# Side-chain changes in a minibinder against L-rhamnose mutarotase

The target was L-rhamnose mutarotase from Lipirellulaceae's planctomycete lineage, an enzyme that interconverts the α and β forms of L-rhamnose. The site was a helical stretch and the loops beside it, a surface that mixes acidic side chains with prolines and other nonpolar groups.

Target sequence (possibly one domain of the protein): MGAHYGPTNPSPEEQVASGVRRFASFVELVPEQEQQYRKMHAEVWPQVVAACKRANMRNYCIWIQEIGDKKYVFRHFEYTGSDPEADFAAVAEDPTIKEQWWPLTDGCMRPVPGTPADEMWREADLAMHLP

Starting binder, 76 residues: RLLREFLRDFSFFELLRLFGGDTRKVVYYFANDPEFKEFVRENGDDFTAEDLQEEFGFSSRFAFFILFQYRNFFLR

Folding the sequences together gives this model.
Amino acid sequence: MGAHYGPTNPSPEEQVASGVRRFASFVELVPEQEQQYRKMHAEVWPQVVAACKRANMRNYCIWIQEIGDKKYVFRHFEYTGSDPEADFAAVAEDPTIKEQWWPLTDGCMRPVPGTPADEMWREADLAMHLP
Amino acid sequence: RLLREFLRDFSFFELLRLFGGDTRKVVYYFANDPEFKEFVRENGDDFTAEDLQEEFGFSSRFAFFILFQYRNFFLR
């Protein structure tokens, strides 16, 4: 809703055809847990890195920004696979992520208003991509 | 029973919204629930995330979150 596609904003179909999809999302950062969140992401566990790489994720970036009296985490990654449902499910089923990494990071984050009921992160719409 | 009925209506992320996004309040609420306490009393504290899913209907993500947080902050 509200999407406007053109030469520098590819449709979902065009992104799939190009072989790279781009995902951006955001979440509120729990103030008391900011340093833990930063520490974890300054040295992401090798098993988590490997799981993300196996899931065809690359150029995975996280930013932290204060807006008003709250802080937010913004996330972007490129996806180069052909089956994102299967790949993302495999991330969710990785033993290190499921049993340790996500339980820790879930304690650092709060869903923002407008996030779907079964999601932690609110998705942002792609509006422009310049290669 | 009452816990199970409550959880049937809410996912983990819906519960977070109800508690203002405060995951520690969510954990505290369940750790102090009489039904959960009775479960621990009868079955011990070595339960698995799968045991929580089976007994209370938790989602996988919530079960692992609760298990991790309970073991690290409420045991001892």

The target's helical stretch ran from Lys98 to Gly107, followed by loop residues from Met109 to Met120, with Val30 and Glu32 nearby. The binder faced the loops mainly with its second helix and the helical stretch with its sixth.

All structures were computed, and so was every verdict on whether binding rose, fell or held steady; nothing was measured. Each variant was made from the best design so far, called the parent, and compared with it.

## T23I

T23I was predicted to boost binding. Thr23, in the binder's third helix, had rested against the target's Gly107, whereas Ile23 only grazed it. The contacts therefore did not explain the gain. Isoleucine generally suits a helix better than threonine, so the benefit may have arisen within the binder. The change was kept.

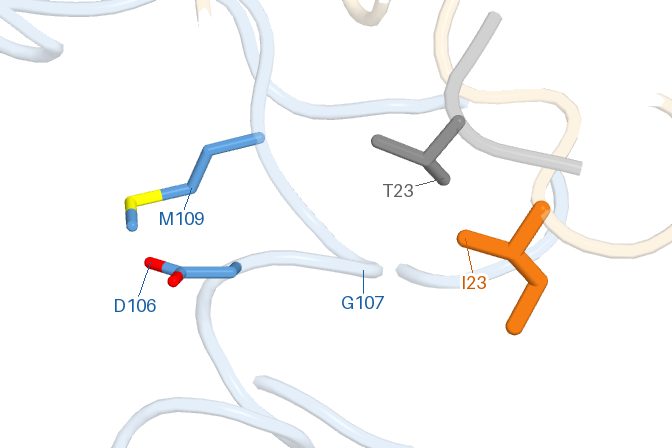
T23I near target Asp106, Gly107 and Met109, with the old side chain in gray, the new one in orange and target residues in blue. Here and below, any dashes link polar atoms that lie close in one sampled model; a bond that most other predictions lack is treated as absent in the text.

## L16Y+R61Q

Predicted binding was much weaker with L16Y+R61Q. In the parent, Leu16 of the second helix lay against the target's Met120, while Arg61 of the sixth helix leaned on target Trp102 and formed a salt bridge with Asp106. The variant could not be placed reliably on the target. Glutamine lacks the charge for that bridge, and tyrosine is bulkier and more polar than leucine, so either change could have been responsible. Neither was retained.

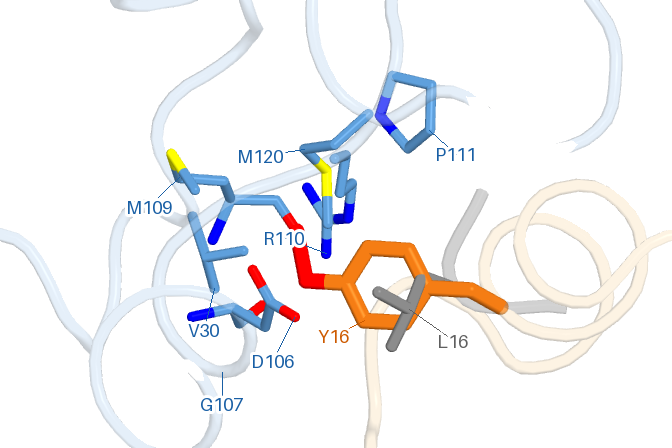
L16Y among target residues including Asp106, Pro111 and Met120.

## G21A+S59A

G21A+S59A was expected to enhance affinity. The binder's loop residue Gly21 had only brushed the target's Val30, Gly107 and Arg110, but Ala21 settled against Glu32. Position 59, also in a loop, made no lasting target contact with either side chain.

The interface shifted elsewhere too. The backbone of binder Arg17 gained a hydrogen bond to target Arg110, and binder Arg24 gained hydrogen bonds to Gln33 and the Gly107 backbone. Meanwhile, binder Phe65 lost its contact with Asp106, and Gln69 its hydrogen bond to the Pro103 backbone. Alanine may have added packing and steadied the loop at 21, though the two changes were not separated. Both were carried forward.

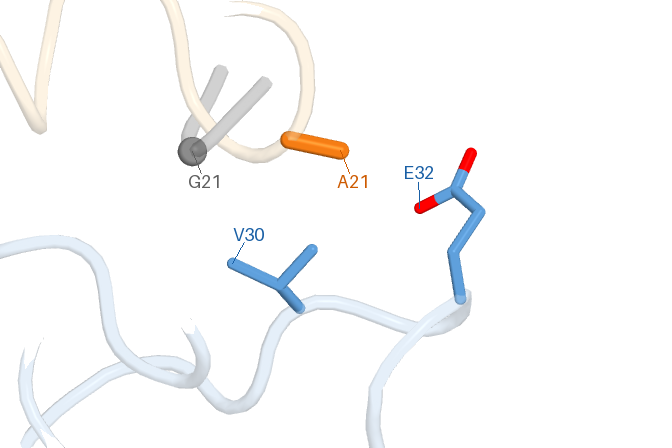
G21A beside target Val30 and Glu32.

## F13R+V40A

F13R+V40A was predicted to diminish binding sharply. Phe13, in the binder's second helix, had covered the target's Asp118, Glu119 and Met120, while Val40 in the fourth helix had no regular contact with the target. No dependable binding arrangement emerged for the variant. Losing the aromatic ring was the more direct explanation, but a smaller residue at 40 might also have loosened the binder's fold. The parent stayed.

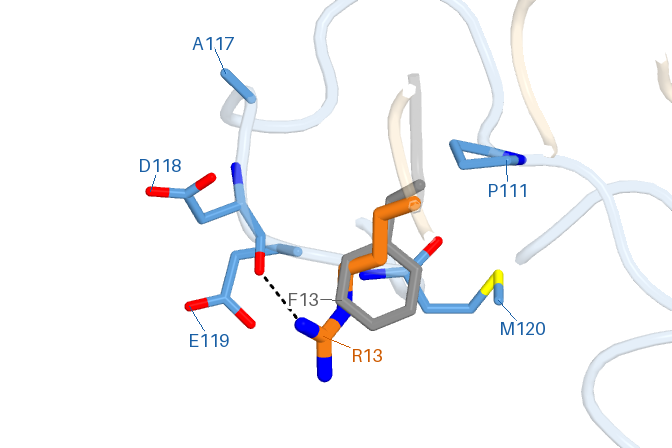
F13R against the target loop containing Asp118, Glu119 and Met120.

## R17W+F64L

With R17W+F64L, expected affinity fell a long way. Binder Arg17 had lain along the target's Pro111 and Pro113, with hydrogen bonds to the Pro111 backbone and, through its own backbone, to Arg110. Binder Phe64 had packed against Lys98 and Glu99.

The modelled complex became too uncertain to give new contacts. Rigid tryptophan probably could not copy arginine's reach, and leucine offers less flat surface than phenylalanine, but their separate effects were unknown. Both were dropped.

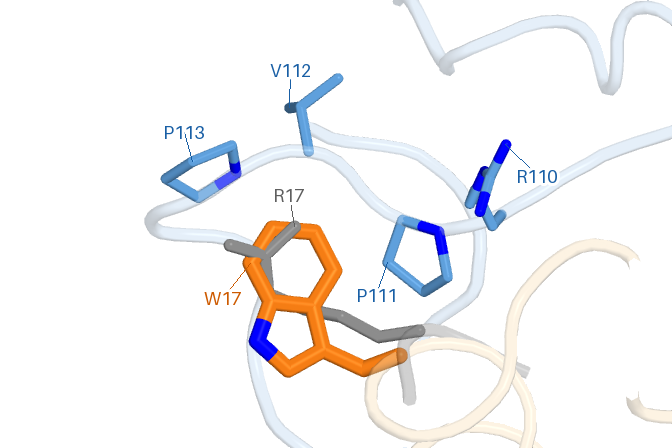
R17W beside target Arg110, Pro111, Val112 and Pro113.

## L16W+F65I

The pair L16W+F65I made predicted binding far weaker. In this parent, binder Leu16 touched the target's Asp106 and Met120, and Phe65 of the sixth helix sat on Pro103. The variant's position on the target was unresolved. Tryptophan may have crowded the space that leucine filled, while isoleucine removed a ring of the kind that often stacks well on proline. The variant was discarded.

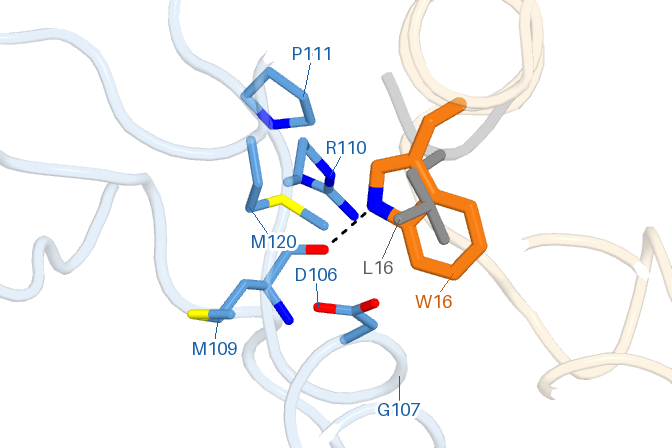
L16W surrounded by target residues including Asp106, Pro111 and Met120.

## F65A

On its own, F65A was expected to reduce affinity greatly. It cut the binder side chain lying on target Pro103 down to a methyl group, and no credible docked structure remained. Because nothing else changed, the loss could be assigned to position 65, most likely to the missing ring surface over the proline. Phe65 stayed.

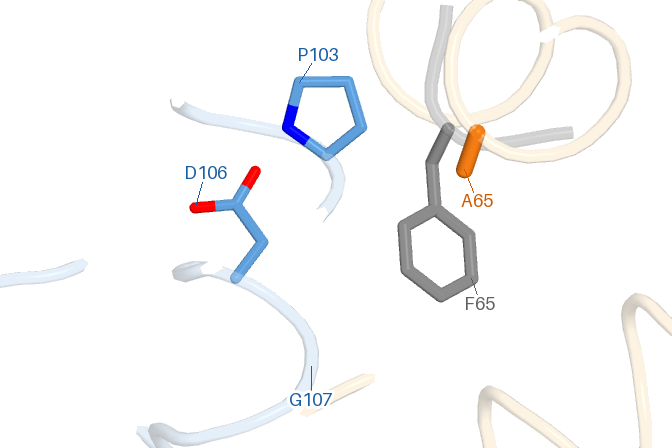
F65A facing target Pro103, Asp106 and Gly107.

## A21P+R61M

A21P+R61M brought a large drop in predicted binding. Binder Ala21 had contacted the target's Glu32, and Arg61 had engaged both Trp102 and Asp106. How the variant would sit was unclear. Methionine could plausibly pack on tryptophan but cannot form a salt bridge, and proline may have distorted the loop at 21. As with the glutamine tried at 61, a second change prevented blaming the lost charge alone. The parent was retained.

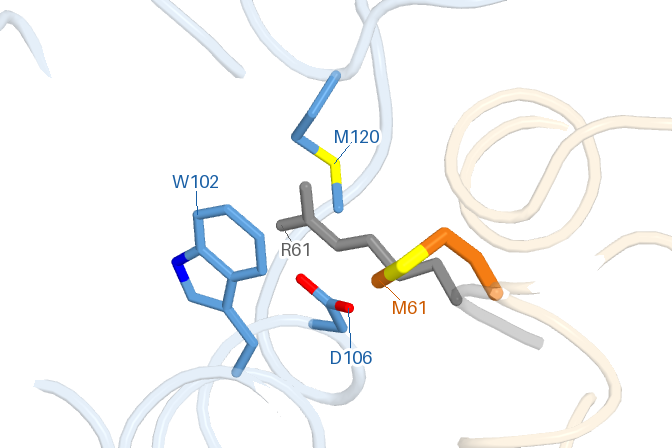
R61M near target Trp102, Asp106 and Met120, with the variant laid onto the earlier design's pose.

## L16A+E50M

Predicted binding was much weaker for L16A+E50M. Alanine shortened the binder side chain that had reached the target's Asp106 and Met120. Methionine replaced Glu50 of the fifth helix, which had only skimmed target Lys98. The calculation gave no trustworthy placement, and the variant was set aside.

Both larger and smaller residues at 16 had now accompanied heavy losses. That suggested a space fitted to leucine, although each was tested with another change.

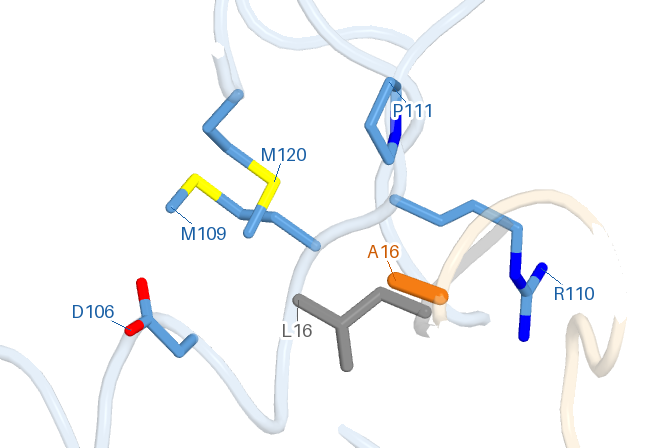
L16A near target Asp106, Pro111 and Met120.

## F64Y+Q69H

F64Y+Q69H gave stronger predicted binding. Both positions lay in the binder's sixth helix. Tyr64 preserved phenylalanine's packing against the target's Lys98 and Glu99, and its hydroxyl may have suited those charged neighbors. Gln69 had been making only slight contact with Pro103, whereas His69 formed a hydrogen bond to its backbone. Binder Phe65 also regained contact with Asp106.

A proline's backbone carbonyl can accept a hydrogen bond, so histidine presumably served as a well-placed donor. The credit could not be divided, and both changes joined the parent.

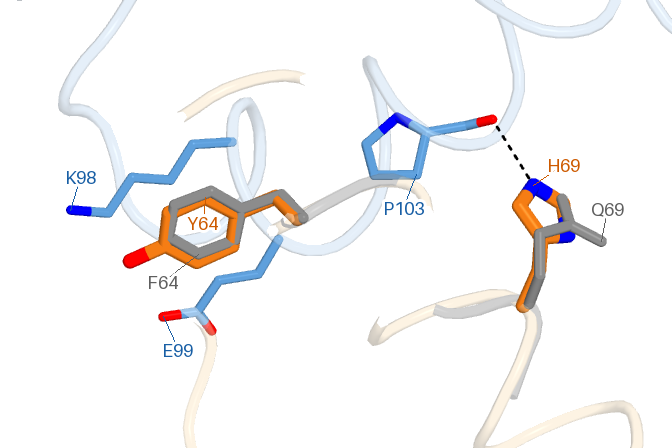
F64Y and Q69H alongside target Lys98, Glu99 and Pro103.

## R24M+F65Y

R24M+F65Y was predicted to boost binding. Arg24, in the binder's third helix, had hydrogen-bonded to the target's Gln33, while Met24 had no persistent target contact. Binder Tyr65 lay on Pro103 and Asp106 just as phenylalanine had.

No added contact accounted for the improvement. The result did suggest that the bond to Gln33 was dispensable and that position 65 tolerated a hydroxyl on its ring. Both changes were adopted.

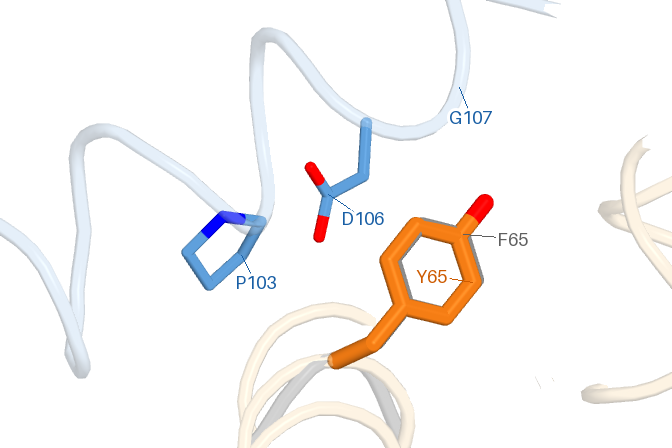
F65Y over target Pro103, Asp106 and Gly107.

## K37R+Y65A

K37R+Y65A was expected to reduce affinity severely. Lys37, in the binder's fourth helix, had not engaged the target consistently, and arginine preserved its charge. Y65A removed the ring from target Pro103 and Asp106, and the variant had no convincing bound arrangement. Given the earlier result for F65A alone, the missing ring was the likelier cause. Neither change was kept.

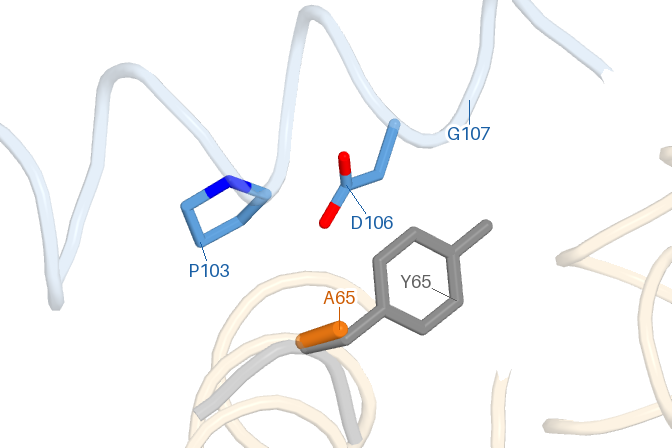
Y65A opposite target Pro103, Asp106 and Gly107.

## F13R+A21G

Combining F13R+A21G left predicted binding far weaker. The binder gave up the phenylalanine on the target's Asp118, Glu119 and Met120, along with the methyl group against Glu32. Its placement became unreliable, so no new contacts could be read. Both changes removed nonpolar surface, and glycine may also have loosened the loop. The parent stood.

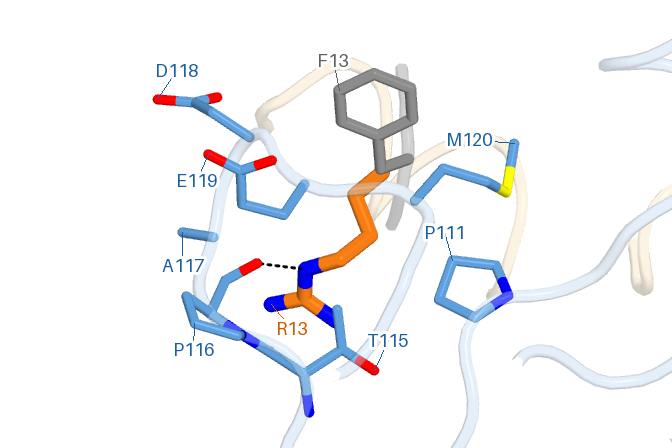
F13R near the target loop from Thr115 to Met120 and the neighboring Pro111.

## L7P

L7P was predicted to diminish binding. Position 7, in the binder's first helix, had no steady contact with the target before or after, so the explanation was probably structural. Proline lacks the backbone NH that a helix needs, and a disturbance here could have displaced the nearby second helix. Leu7 was retained.

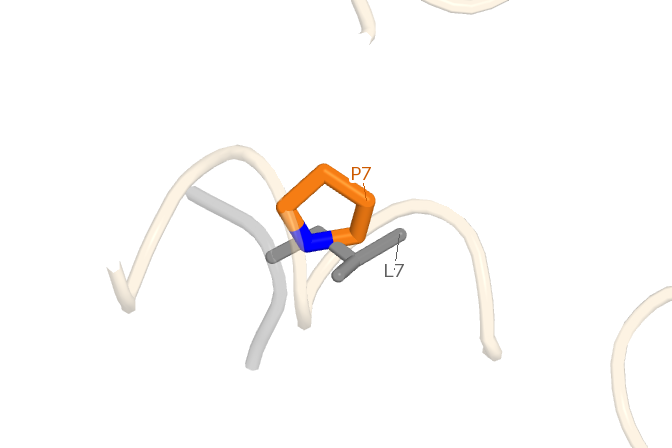
L7P, with no target residue close enough to be drawn.

## F13R+S60E

Expected affinity dropped steeply with F13R+S60E. Binder Arg13 lay against the target's Pro111, Asp118 and Glu119 but lacked phenylalanine's contact with Met120. In the sixth helix, Ser60 had made no regular target contact. Glu60 packed against target Lys98 and formed a salt bridge with it, but also approached the like-charged Glu93.

Binder Ser11 lost its hydrogen bond to the Ala117 backbone, Glu14 lost its packing on Ala117, and the Arg17 backbone lost its bond to Arg110. The new salt bridge evidently did not compensate, and the variant was rejected.

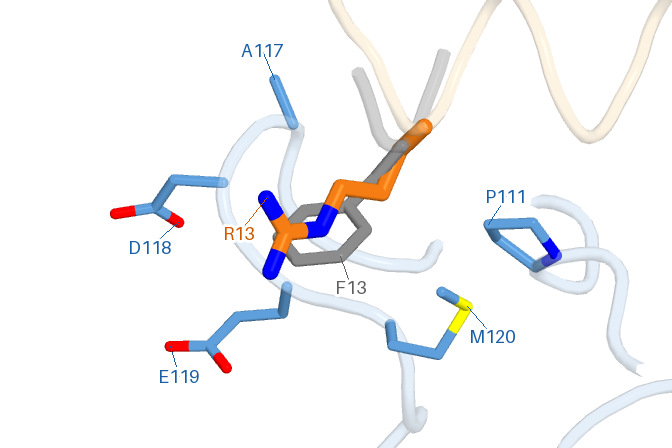
F13R beside target Pro111 and the stretch from Ala117 to Met120.

## F13R

F13R alone made predicted binding much weaker. Binder Arg13 still reached the target's Asp118, Glu119 and Met120 and added Pro111, yet formed no salt bridge with either acid. Binder Ser11 and Glu14 again lost their hold on Ala117.

This change was thus enough to produce a large loss, even with Met120 contact preserved. The ring probably seated the start of the second helix in a way that flexible, charged arginine could not. Phe13 stayed.

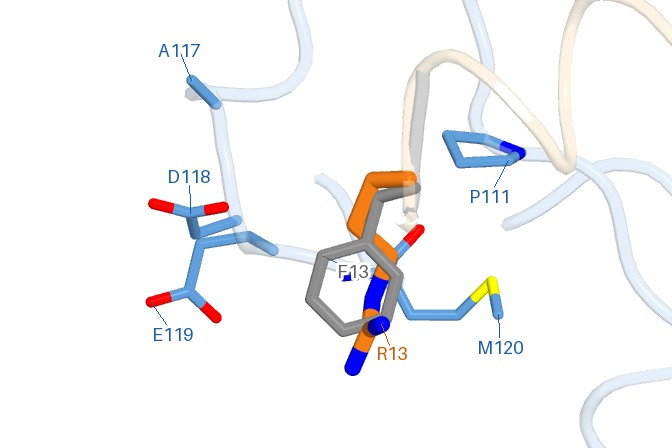
F13R with target Pro111, Ala117, Asp118, Glu119 and Met120.

## A21G+Y65A

A21G+Y65A was predicted to diminish binding heavily. Binder Gly21 left the target's Glu32 and only grazed Val30, Gly107, Met109 and Arg110. Ala65 scarcely reached Pro103 and no longer packed on Asp106. Binder Leu16 also lost Asp106 and Met120, and the Arg17 backbone lost its bond to Arg110. The loosening thus extended into the second helix, consistent with one or both changed residues holding the binder in place. The parent was kept.

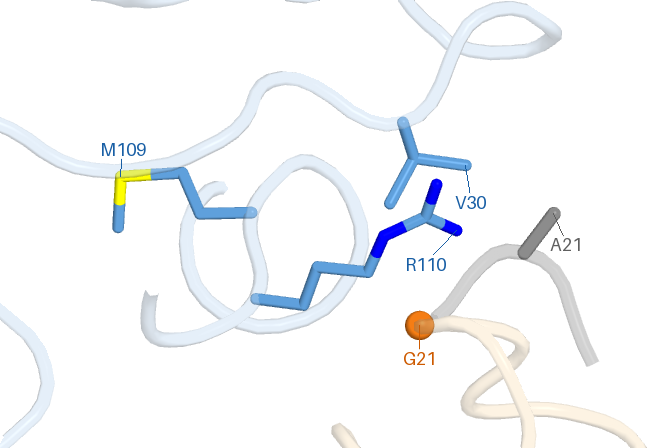
A21G near target Val30, Met109 and Arg110, with the old binder laid onto the new pose.

## A21G+S60E

Predicted binding was weaker with A21G+S60E. Binder Gly21 traded alanine's packing on target Glu32 for a faint touch on Val30. Binder Glu60 again bridged to Lys98 while sitting near Glu93, so repulsion may have offset the attraction. The loss was milder than when A21G accompanied F13R or Y65A, suggesting that the rings mattered more than the methyl group. Neither change was carried forward.

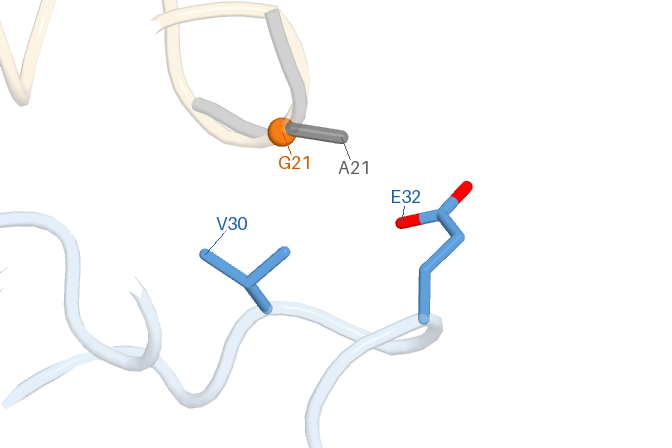
A21G next to target Val30 and Glu32.

## The resulting design

The best design was the one reached with R24M+F65Y, carrying G21A+T23I+R24M+S59A+F64Y+Y65's ring from F65Y+Q69H. Its predicted binding was much stronger than that of the starting binder, and its interface was modelled with confidence.

Final binder: RLLREFLRDFSFFELLRLFGADIMKVVYYFANDPEFKEFVRENGDDFTAEDLQEEFGFASRFAYYILFHYRNFFLR

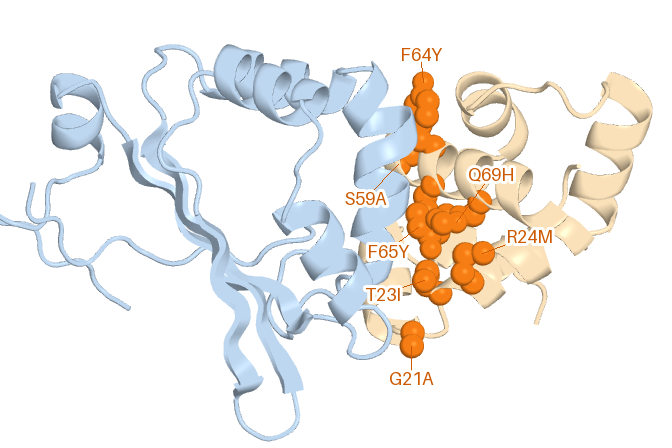
The whole final complex, with the target in pale blue, the binder in pale orange and side chains that differ from the start as orange spheres.

## What this target wants from a binder

The predictions most clearly favored aromatic rings at two binder positions: phenylalanine at 13, over the target's Asp118, Glu119 and Met120, and tyrosine or phenylalanine at 65, over Pro103 and Asp106.

With less certainty, since they were changed only in pairs, the predictions favored binder Leu16 against Asp106 and Met120, Arg17 along Pro111, and Arg61 for both Trp102 packing and the Asp106 salt bridge. The same held for Ala21 beside Glu32, Tyr64 on Lys98 and Glu99, and His69 bonding to the Pro103 backbone. Isoleucine was preferred to threonine at 23 despite little contact. Binder Ser11 and Glu14 at Ala117, Phe12 at Asp106, and Phe68 at Gln100, Pro103 and Leu104 completed the interface but were never varied.

The predictions argued against arginine at 13 despite the nearby acids, alanine at 65 and proline at 7. More tentatively, they disfavored resizing Leu16, neutralizing Arg61, glycine or proline at 21, and glutamate at 60, where the target presented both a positive and a negative charge.